# Changing a nanobody against a FeoA-like domain

The nanobody covers a surface where beta strands lie beside helices, with nonpolar side chains bordered by charged ones. This surface belongs to a ferrous iron transporter FeoA-like domain-containing protein from Clostridia.

Target sequence: MQALSTAAPGKVYTIKWMFGLPEVLDIIRNCQIEEGSEIRVFEKFNGGLIIGNKHKRIAISDDAAARIQV

Starting nanobody: QVQLVESGGGLVQAGGSLRLSCAASGLALRDHNAAWFRRAPGKEREFVAAISWDGSFTYYADSVKGRFTISRDHAKNTVSLQMNSLRPEDTAVYYCAAVWKKLFILSIEPSDYRYWGQGTRVTVSA

All structures and binding effects here are computed estimates that only experiments could confirm. Numbering runs sequentially along each chain and follows no antibody scheme. Each round changes the parent sequence, meaning the best nanobody so far, and is compared with it.

## Round 1: glutamate 109 to tyrosine

Q: In the binder's CDR3 loop, Glu109 forms a salt bridge with target Arg57. What follows from changing glutamate 109 to tyrosine?

A: Predicted binding is much weaker, and the parent sequence stays. The variant cannot be placed reliably on the target, so the lost charge pairing is only a possible cause.

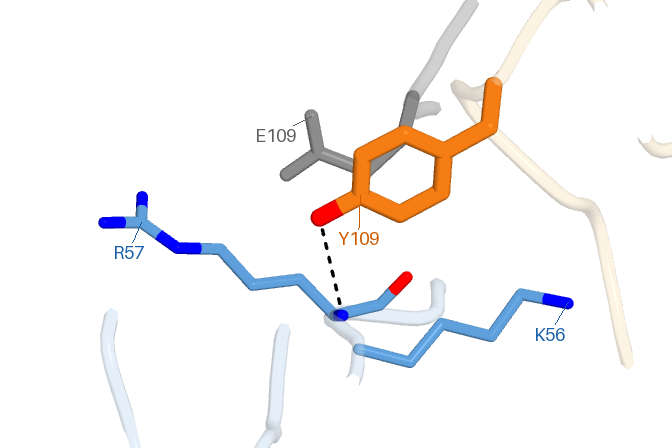
Glutamate 109 to tyrosine near target Lys56 and Arg57, with the old side chain gray, the new one orange and target residues blue. The close-ups each come from a single predicted structure, whose polar contacts are dashed; the discussion ignores those that don't recur across predictions.

## Round 2: tyrosine 59 to valine, isoleucine 105 to methionine

Q: Tyr59 in CDR2 hydrogen-bonds to target Glu43 and touches Phe45, Ile50 and Ala59. Ile105 in CDR3 meets target Ile27, Ile28, Cys31 and Ile58. How do valine at 59 and methionine at 105 fare?

A: The variant is a poorer predicted binder and is dropped. Its modelled position is uncertain. Valine cannot supply tyrosine's hydrogen bond, but either change could be responsible.

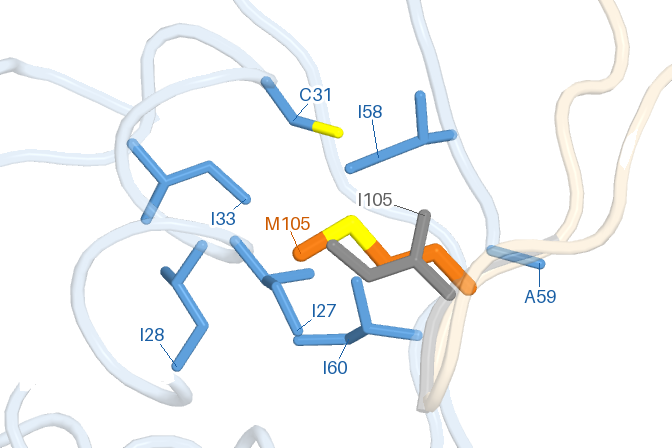
Isoleucine 105 to methionine among target Ile27, Ile28, Cys31 and Ile58.

## Round 3: tyrosine 59 to histidine, leucine 106 to isoleucine

Q: Binder Tyr59 spans the strand surface around target Glu43, while Leu106 in CDR3 shares a backbone hydrogen bond with target Ala59. What if they become histidine and isoleucine, respectively?

A: Predicted affinity is lower, so neither is kept. No dependable arrangement emerges to explain this, though histidine may lack tyrosine's reach.

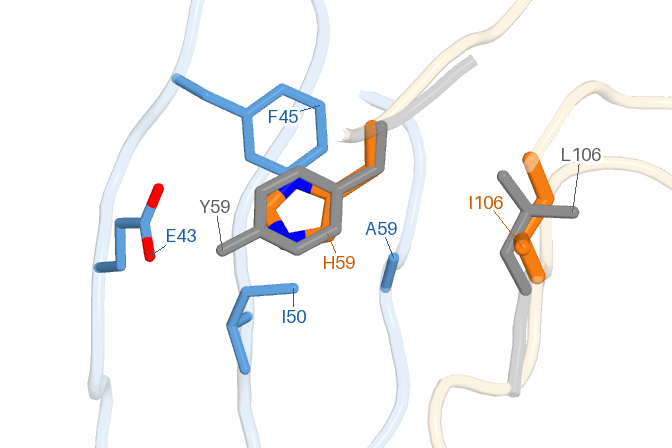
Tyrosine 59 to histidine and leucine 106 to isoleucine, with target Glu43, Phe45, Ile50 and Ala59.

## Round 4: phenylalanine 104 to tryptophan, leucine 106 to isoleucine

Q: Phe104 in CDR3 touches target Val24, Asp63 and Ala64, and bonds backbone to backbone with Ser61. Binder Leu106 bonds likewise with target Ala59. What do tryptophan at 104 and isoleucine at 106 do?

A: This design is predicted to bind more weakly and is set aside. Both backbone bonds persist, and Trp104 adds packing against target Ser61, so the contacts leave the loss unexplained.

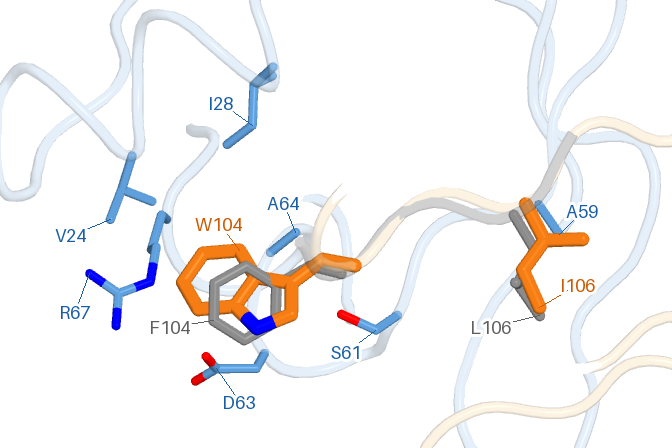
Phenylalanine 104 to tryptophan and leucine 106 to isoleucine, near target Val24, Ala59, Ser61 and Ala64.

## Round 5: phenylalanine 104 to glycine

Q: Changing phenylalanine 104 to glycine removes the ring lying against target Val24, Asp63 and Ala64. What is the effect?

A: Predicted binding is stronger, and Gly104 enters the parent sequence. The backbone bond to target Ser61 survives. Binder Leu103 moves from target Ile27 to Val24, and binder Glu109 gains a hydrogen bond to the backbone of target Arg57. Glycine's backbone freedom may let the loop settle more comfortably.

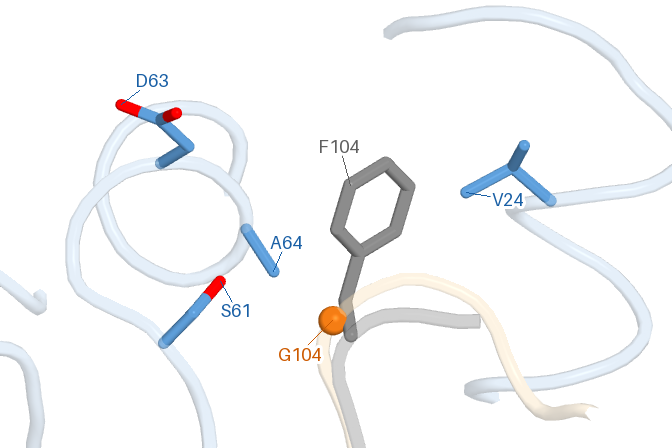
Phenylalanine 104 to glycine beside target Val24, Ser61, Asp63 and Ala64.

## Round 6: glutamate 109 to tyrosine

Q: Binder Glu109 now rests against target Lys56 and bonds to the Arg57 backbone. How does tyrosine do in this setting?

A: It gives a far poorer predicted binder and is not kept. Tyr109 retains the hydrogen bond and touches both target residues. Elsewhere, binder Tyr59 loses packing with target Glu43, as does binder Ile108 with target Ile50, so the cost may lie in those disturbances.

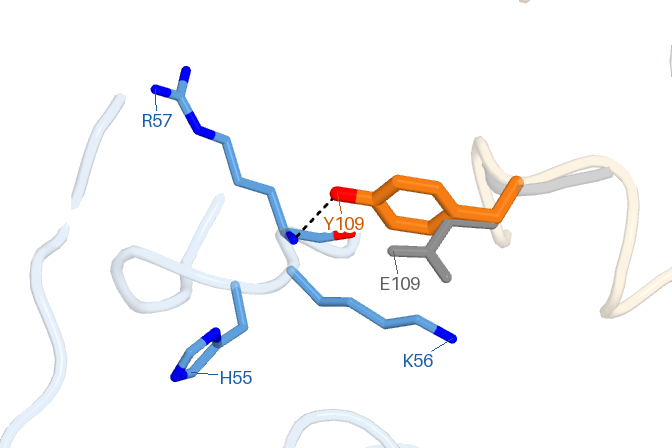
Glutamate 109 to tyrosine near target His55, Lys56 and Arg57, with the old binder overlaid on the new pose.

## Round 7: leucine 103 to phenylalanine, serine 107 to phenylalanine

Q: In CDR3, Leu103 touches target Val24, and Ser107 has no lasting target contact. What if both become phenylalanine?

A: Predicted affinity is higher, and both carry forward. Phe103 still meets target Val24, while Phe107 reaches target Cys31 and Ile58. Binder Ile105 trades target Ile28 and Cys31 for Ile60. Added nonpolar coverage plausibly helps, though neither change is tested alone.

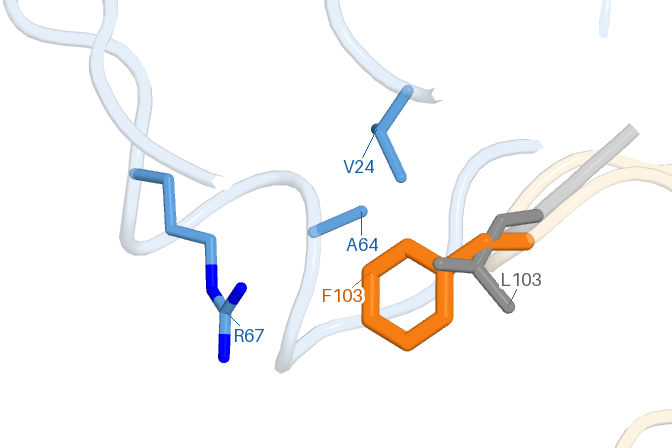
Leucine 103 to phenylalanine near target Val24, Ala64 and Arg67.

## Round 8: phenylalanine 57 to arginine, isoleucine 105 to valine

Q: Phe57 in CDR2 lies on target Phe45, Ala59, Ile60 and Ser61. Binder Ile105 meets target Ile27, Ile58 and Ile60. What comes of arginine at 57 and valine at 105?

A: The design is predicted to bind much more weakly and is dropped. The arginine only grazes target Ser61, and the valine misses target Ile60. Binder Phe107 shifts from target Cys31 to Ile27. Losing nonpolar packing at both changed sites is the likely cost.

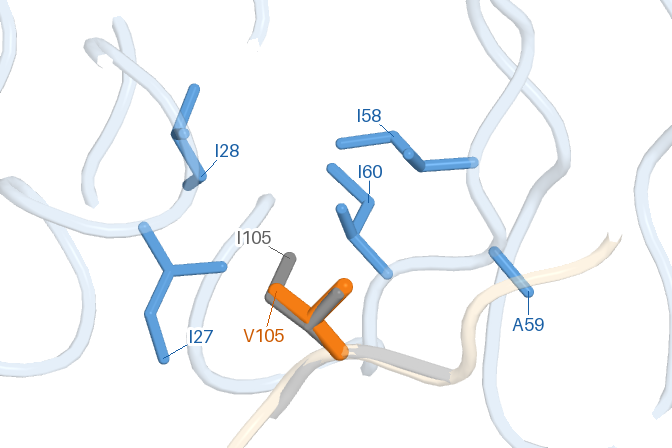
Isoleucine 105 to valine among target Ile27, Ile28, Ile58 and Ile60.

## Round 9: phenylalanine 103 to proline

Q: Binder Phe103 sits against Val24 on a target helix. What does changing phenylalanine 103 to proline do?

A: The result is a better predicted binder and becomes the parent sequence. Pro103 touches target Glu23 instead. Proline restricts the backbone and may favor a suitable turn beside binder Gly104, though the contacts alone do not establish this.

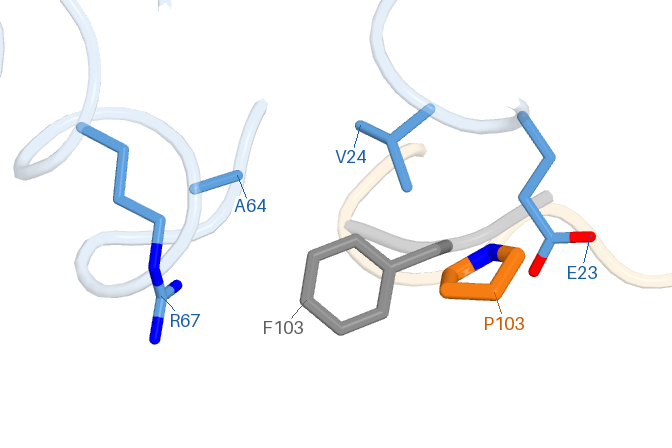
Phenylalanine 103 to proline beside target Glu23 and Val24.

## Round 10: proline 103 to glutamate, phenylalanine 107 to alanine

Q: Binder Pro103 meets target Glu23, and binder Phe107 meets target Ile58. How do glutamate at 103 and alanine at 107 compare?

A: Predicted binding is weaker, leaving the parent sequence in place. Glu103 touches target Val24, Ala107 makes no stable contact, and binder Ile105 loses target Ile60. The missing ring, a looser loop or a negative charge near target Glu23 could each contribute.

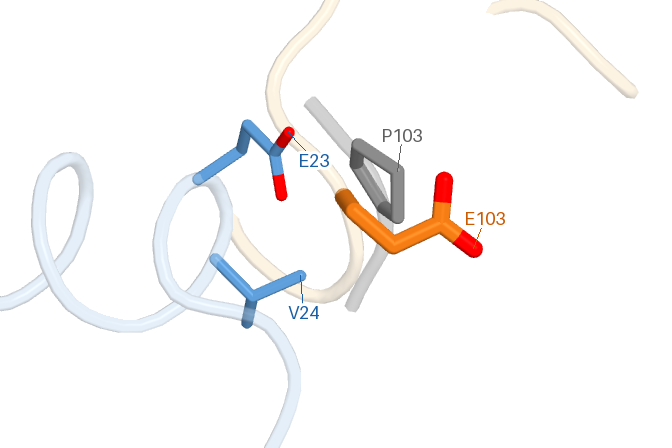
Proline 103 to glutamate beside target Glu23 and Val24.

## Round 11: tyrosine 59 to isoleucine, proline 103 to isoleucine

Q: Binder Tyr59 bonds to target Glu43 and covers Phe45 and Ile50, while binder Pro103 touches target Glu23. What if both become isoleucine?

A: Predicted affinity is far lower, and both are discarded. Ile59 touches target Phe45 and Ala59 but loses Glu43 and Ile50. Ile103 merely brushes target Leu21 and Val24, and binder Ile105 swaps target Ile58 for Val24. Losing tyrosine's reach and hydroxyl probably matters, as may losing proline's rigidity.

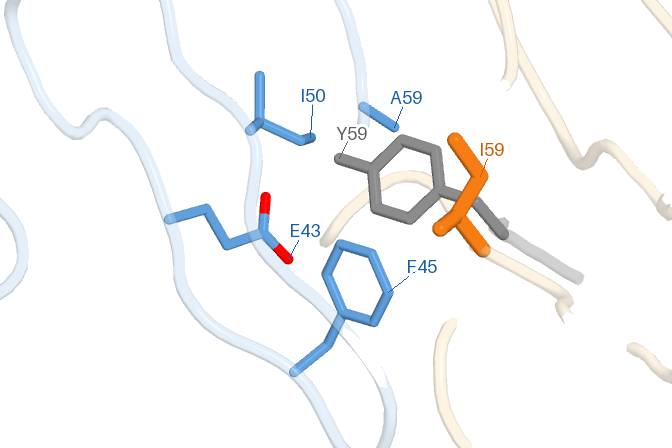
Tyrosine 59 to isoleucine, with target Glu43, Phe45, Ile50 and Ala59.

## Round 12: aspartate 54 to serine, isoleucine 108 to valine

Q: Asp54 in CDR2 has no regular target partner, while Ile108 in CDR3 lies against target Ile50 and Arg57. What follows from serine at 54 and valine at 108?

A: The pair makes a poorer predicted binder and is not kept. Ser54 also lacks a partner, and Val108 loses target Ile50. Binder Glu109 exchanges its bond to the target Arg57 backbone for a salt bridge with Lys56. Valine's shorter reach may contribute, but the serine cannot be ruled out.

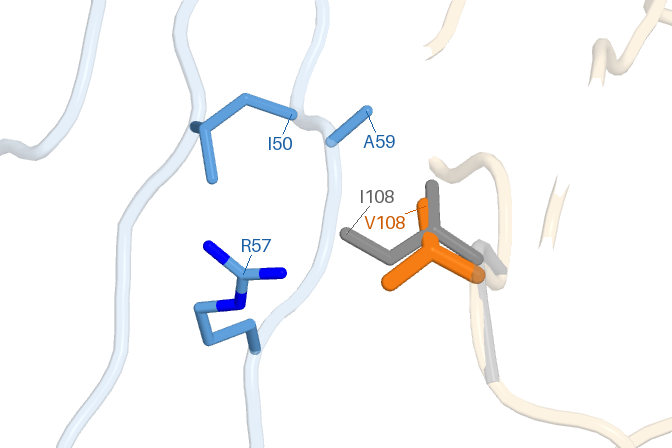
Isoleucine 108 to valine near target Ile50, Arg57 and Ala59.

## Round 13: phenylalanine 57 to tryptophan, isoleucine 105 to tyrosine

Q: Binder Phe57 covers target Phe45, Ala59, Ile60 and Ser61, and binder Ile105 meets target Ile27, Ile58 and Ile60. How do tryptophan at 57 and tyrosine at 105 fare?

A: The variant is predicted to bind more weakly, so the parent sequence stays. Trp57 keeps the same partners, Tyr105 adds target Val24 and Ile28, and binder Asp112 gains packing with target Lys56. These contacts do not explain the decline, although crowding or a buried hydroxyl might.

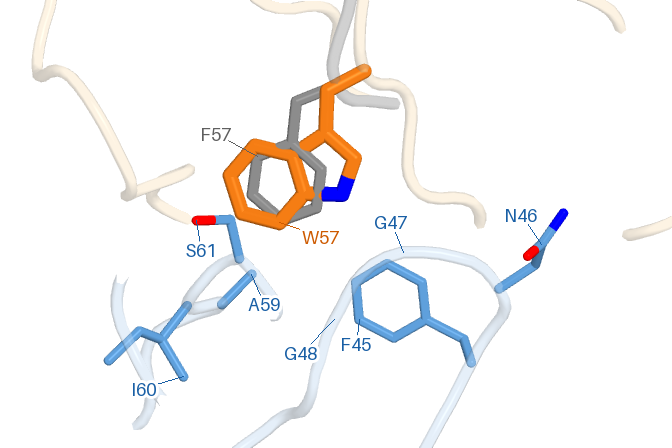
Phenylalanine 57 to tryptophan, with target Phe45, Ala59, Ile60 and Ser61.

## Round 14: isoleucine 105 to phenylalanine, leucine 106 to isoleucine

Q: Binder Ile105 sits among target Ile27, Ile58 and Ile60, and binder Leu106 bonds to the target Ala59 backbone. What about phenylalanine at 105 with isoleucine at 106?

A: Predicted binding is far weaker, and neither carries forward. Phe105 adds target Val24 and Ile28, while Ile106 keeps its bond and also presses against target Ala59. The ring may be too bulky. Isoleucine at 106 also accompanies the losses in rounds 3 and 4, but is never tried alone.

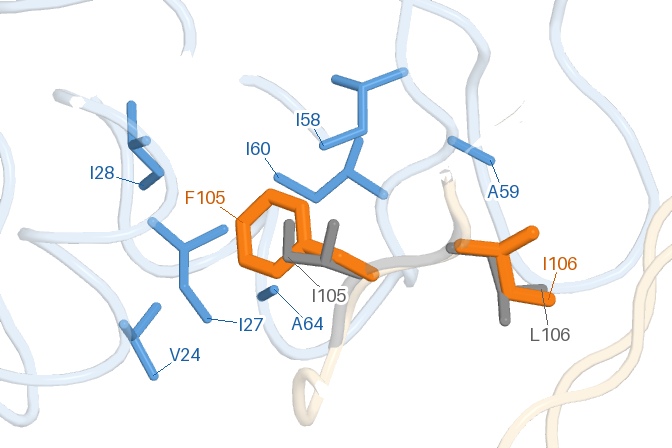
Isoleucine 105 to phenylalanine and leucine 106 to isoleucine, among target Ile27, Ile58, Ala59 and Ile60.

## Round 15: serine 56 to glycine, glutamate 109 to tyrosine

Q: Ser56 in CDR2 has no consistent target contact. Binder Glu109 touches target Lys56 and bonds to the Arg57 backbone. What do glycine at 56 and tyrosine at 109 do together?

A: This design is predicted to bind more tightly and becomes the parent sequence. Gly56 gains no lasting contact, Tyr109 lies against target Lys56 and Arg57, and binder Tyr59 regains target Ala59. Tyrosine alone does badly in rounds 1 and 6, so Gly56 or the intervening CDR3 changes may accommodate it, or Gly56 may supply the gain itself.

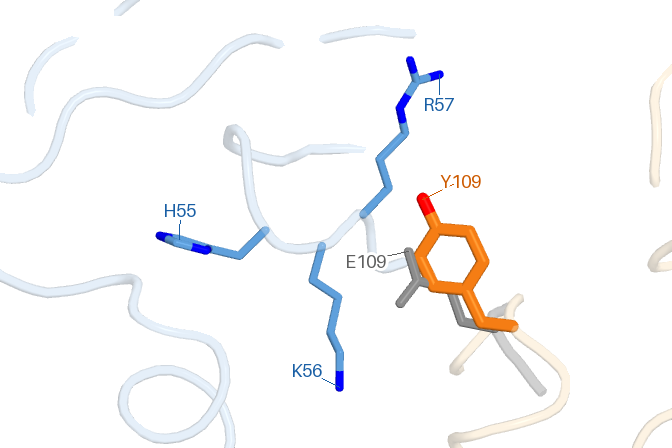
Glutamate 109 to tyrosine beside target His55, Lys56 and Arg57.

## Round 16: isoleucine 108 to glutamate, aspartate 112 to glutamate

Q: In CDR3, Ile108 touches target Arg57, and Asp112 forms a salt bridge with target Lys56. What if both become glutamate?

A: Predicted affinity is much lower, and the pair is dropped. The binder shifts, Glu108 scarcely reaches target Arg57, and Glu112 loses the salt bridge. Binder Tyr59 and Ile105 lose target Glu43 and Ile58, respectively. Opposite charge apparently offers little without suitable geometry.

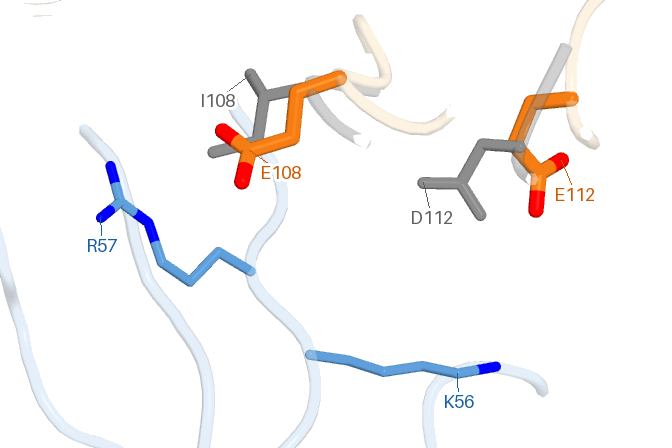
Isoleucine 108 to glutamate and aspartate 112 to glutamate, near target Lys56 and Arg57.

## Round 17: threonine 58 to serine, tyrosine 59 to asparagine

Q: In CDR2, Thr58 skims target Phe45, while Tyr59 bonds to target Glu43 and covers Phe45, Ile50 and Ala59. How do serine at 58 and asparagine at 59 compare?

A: They yield a far poorer predicted binder and are not kept. Ser58 still skims target Phe45, but Asn59 loses target Glu43 and Ile50, and binder Ile105 trades target Ile58 for Val24. As in round 11, a short side chain at 59 seems unable to span this surface.

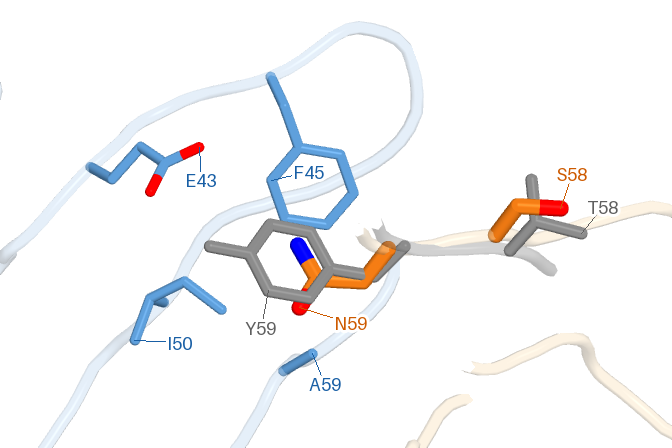
Tyrosine 59 to asparagine and threonine 58 to serine, with target Glu43, Phe45, Ile50 and Ala59.

## The resulting design

The best design comes from round 15 and is predicted to bind far more tightly than the start, with a confidently modelled interface. It carries serine 56 to glycine, leucine 103 to proline, phenylalanine 104 to glycine, serine 107 to phenylalanine and glutamate 109 to tyrosine.

Final nanobody: QVQLVESGGGLVQAGGSLRLSCAASGLALRDHNAAWFRRAPGKEREFVAAISWDGGFTYYADSVKGRFTISRDHAKNTVSLQMNSLRPEDTAVYYCAAVWKKPGILFIYPSDYRYWGQGTRVTVSA

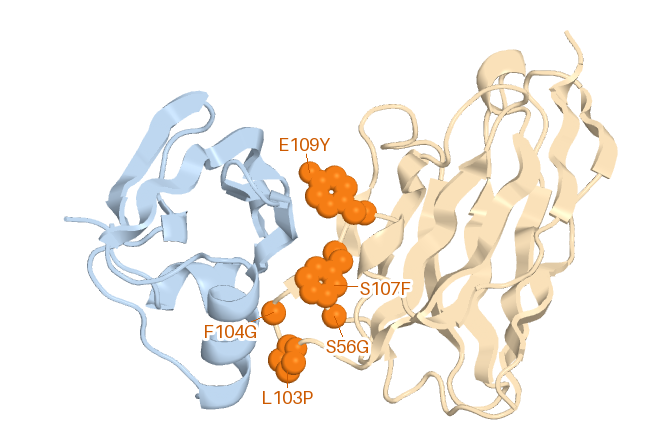
The whole final complex, with the target pale blue, the binder pale orange and side chains that differ from the start as orange spheres.

## What this target wants from a binder

In CDR2, the predictions favor aromatic side chains over the target's strands: Phe57 against target Phe45 and Ile60, and Tyr59 reaching target Ile50 and hydrogen-bonding to Glu43.

In CDR3, they favor proline at 103 and glycine at 104, with backbone bonds from binder 104 and 106 to target Ser61 and Ala59. Ile105 suits the target's isoleucine cluster, with Phe107 alongside. Nonpolar Ile108 meets target Arg57, and acidic Asp112 pairs with target Lys56. Tyrosine at 109 is favored only in combination with Gly56 and the remodelled loop.

The predictions disfavor designs with shorter side chains at 59, 107 or 108, arginine or tryptophan at 57, replacements for Ile105, isoleucine at 106, or glutamates at 108 and 112. These warnings come from paired changes, so individual blame is uncertain. Bulk that merely adds contacts is no reliable route to higher predicted affinity.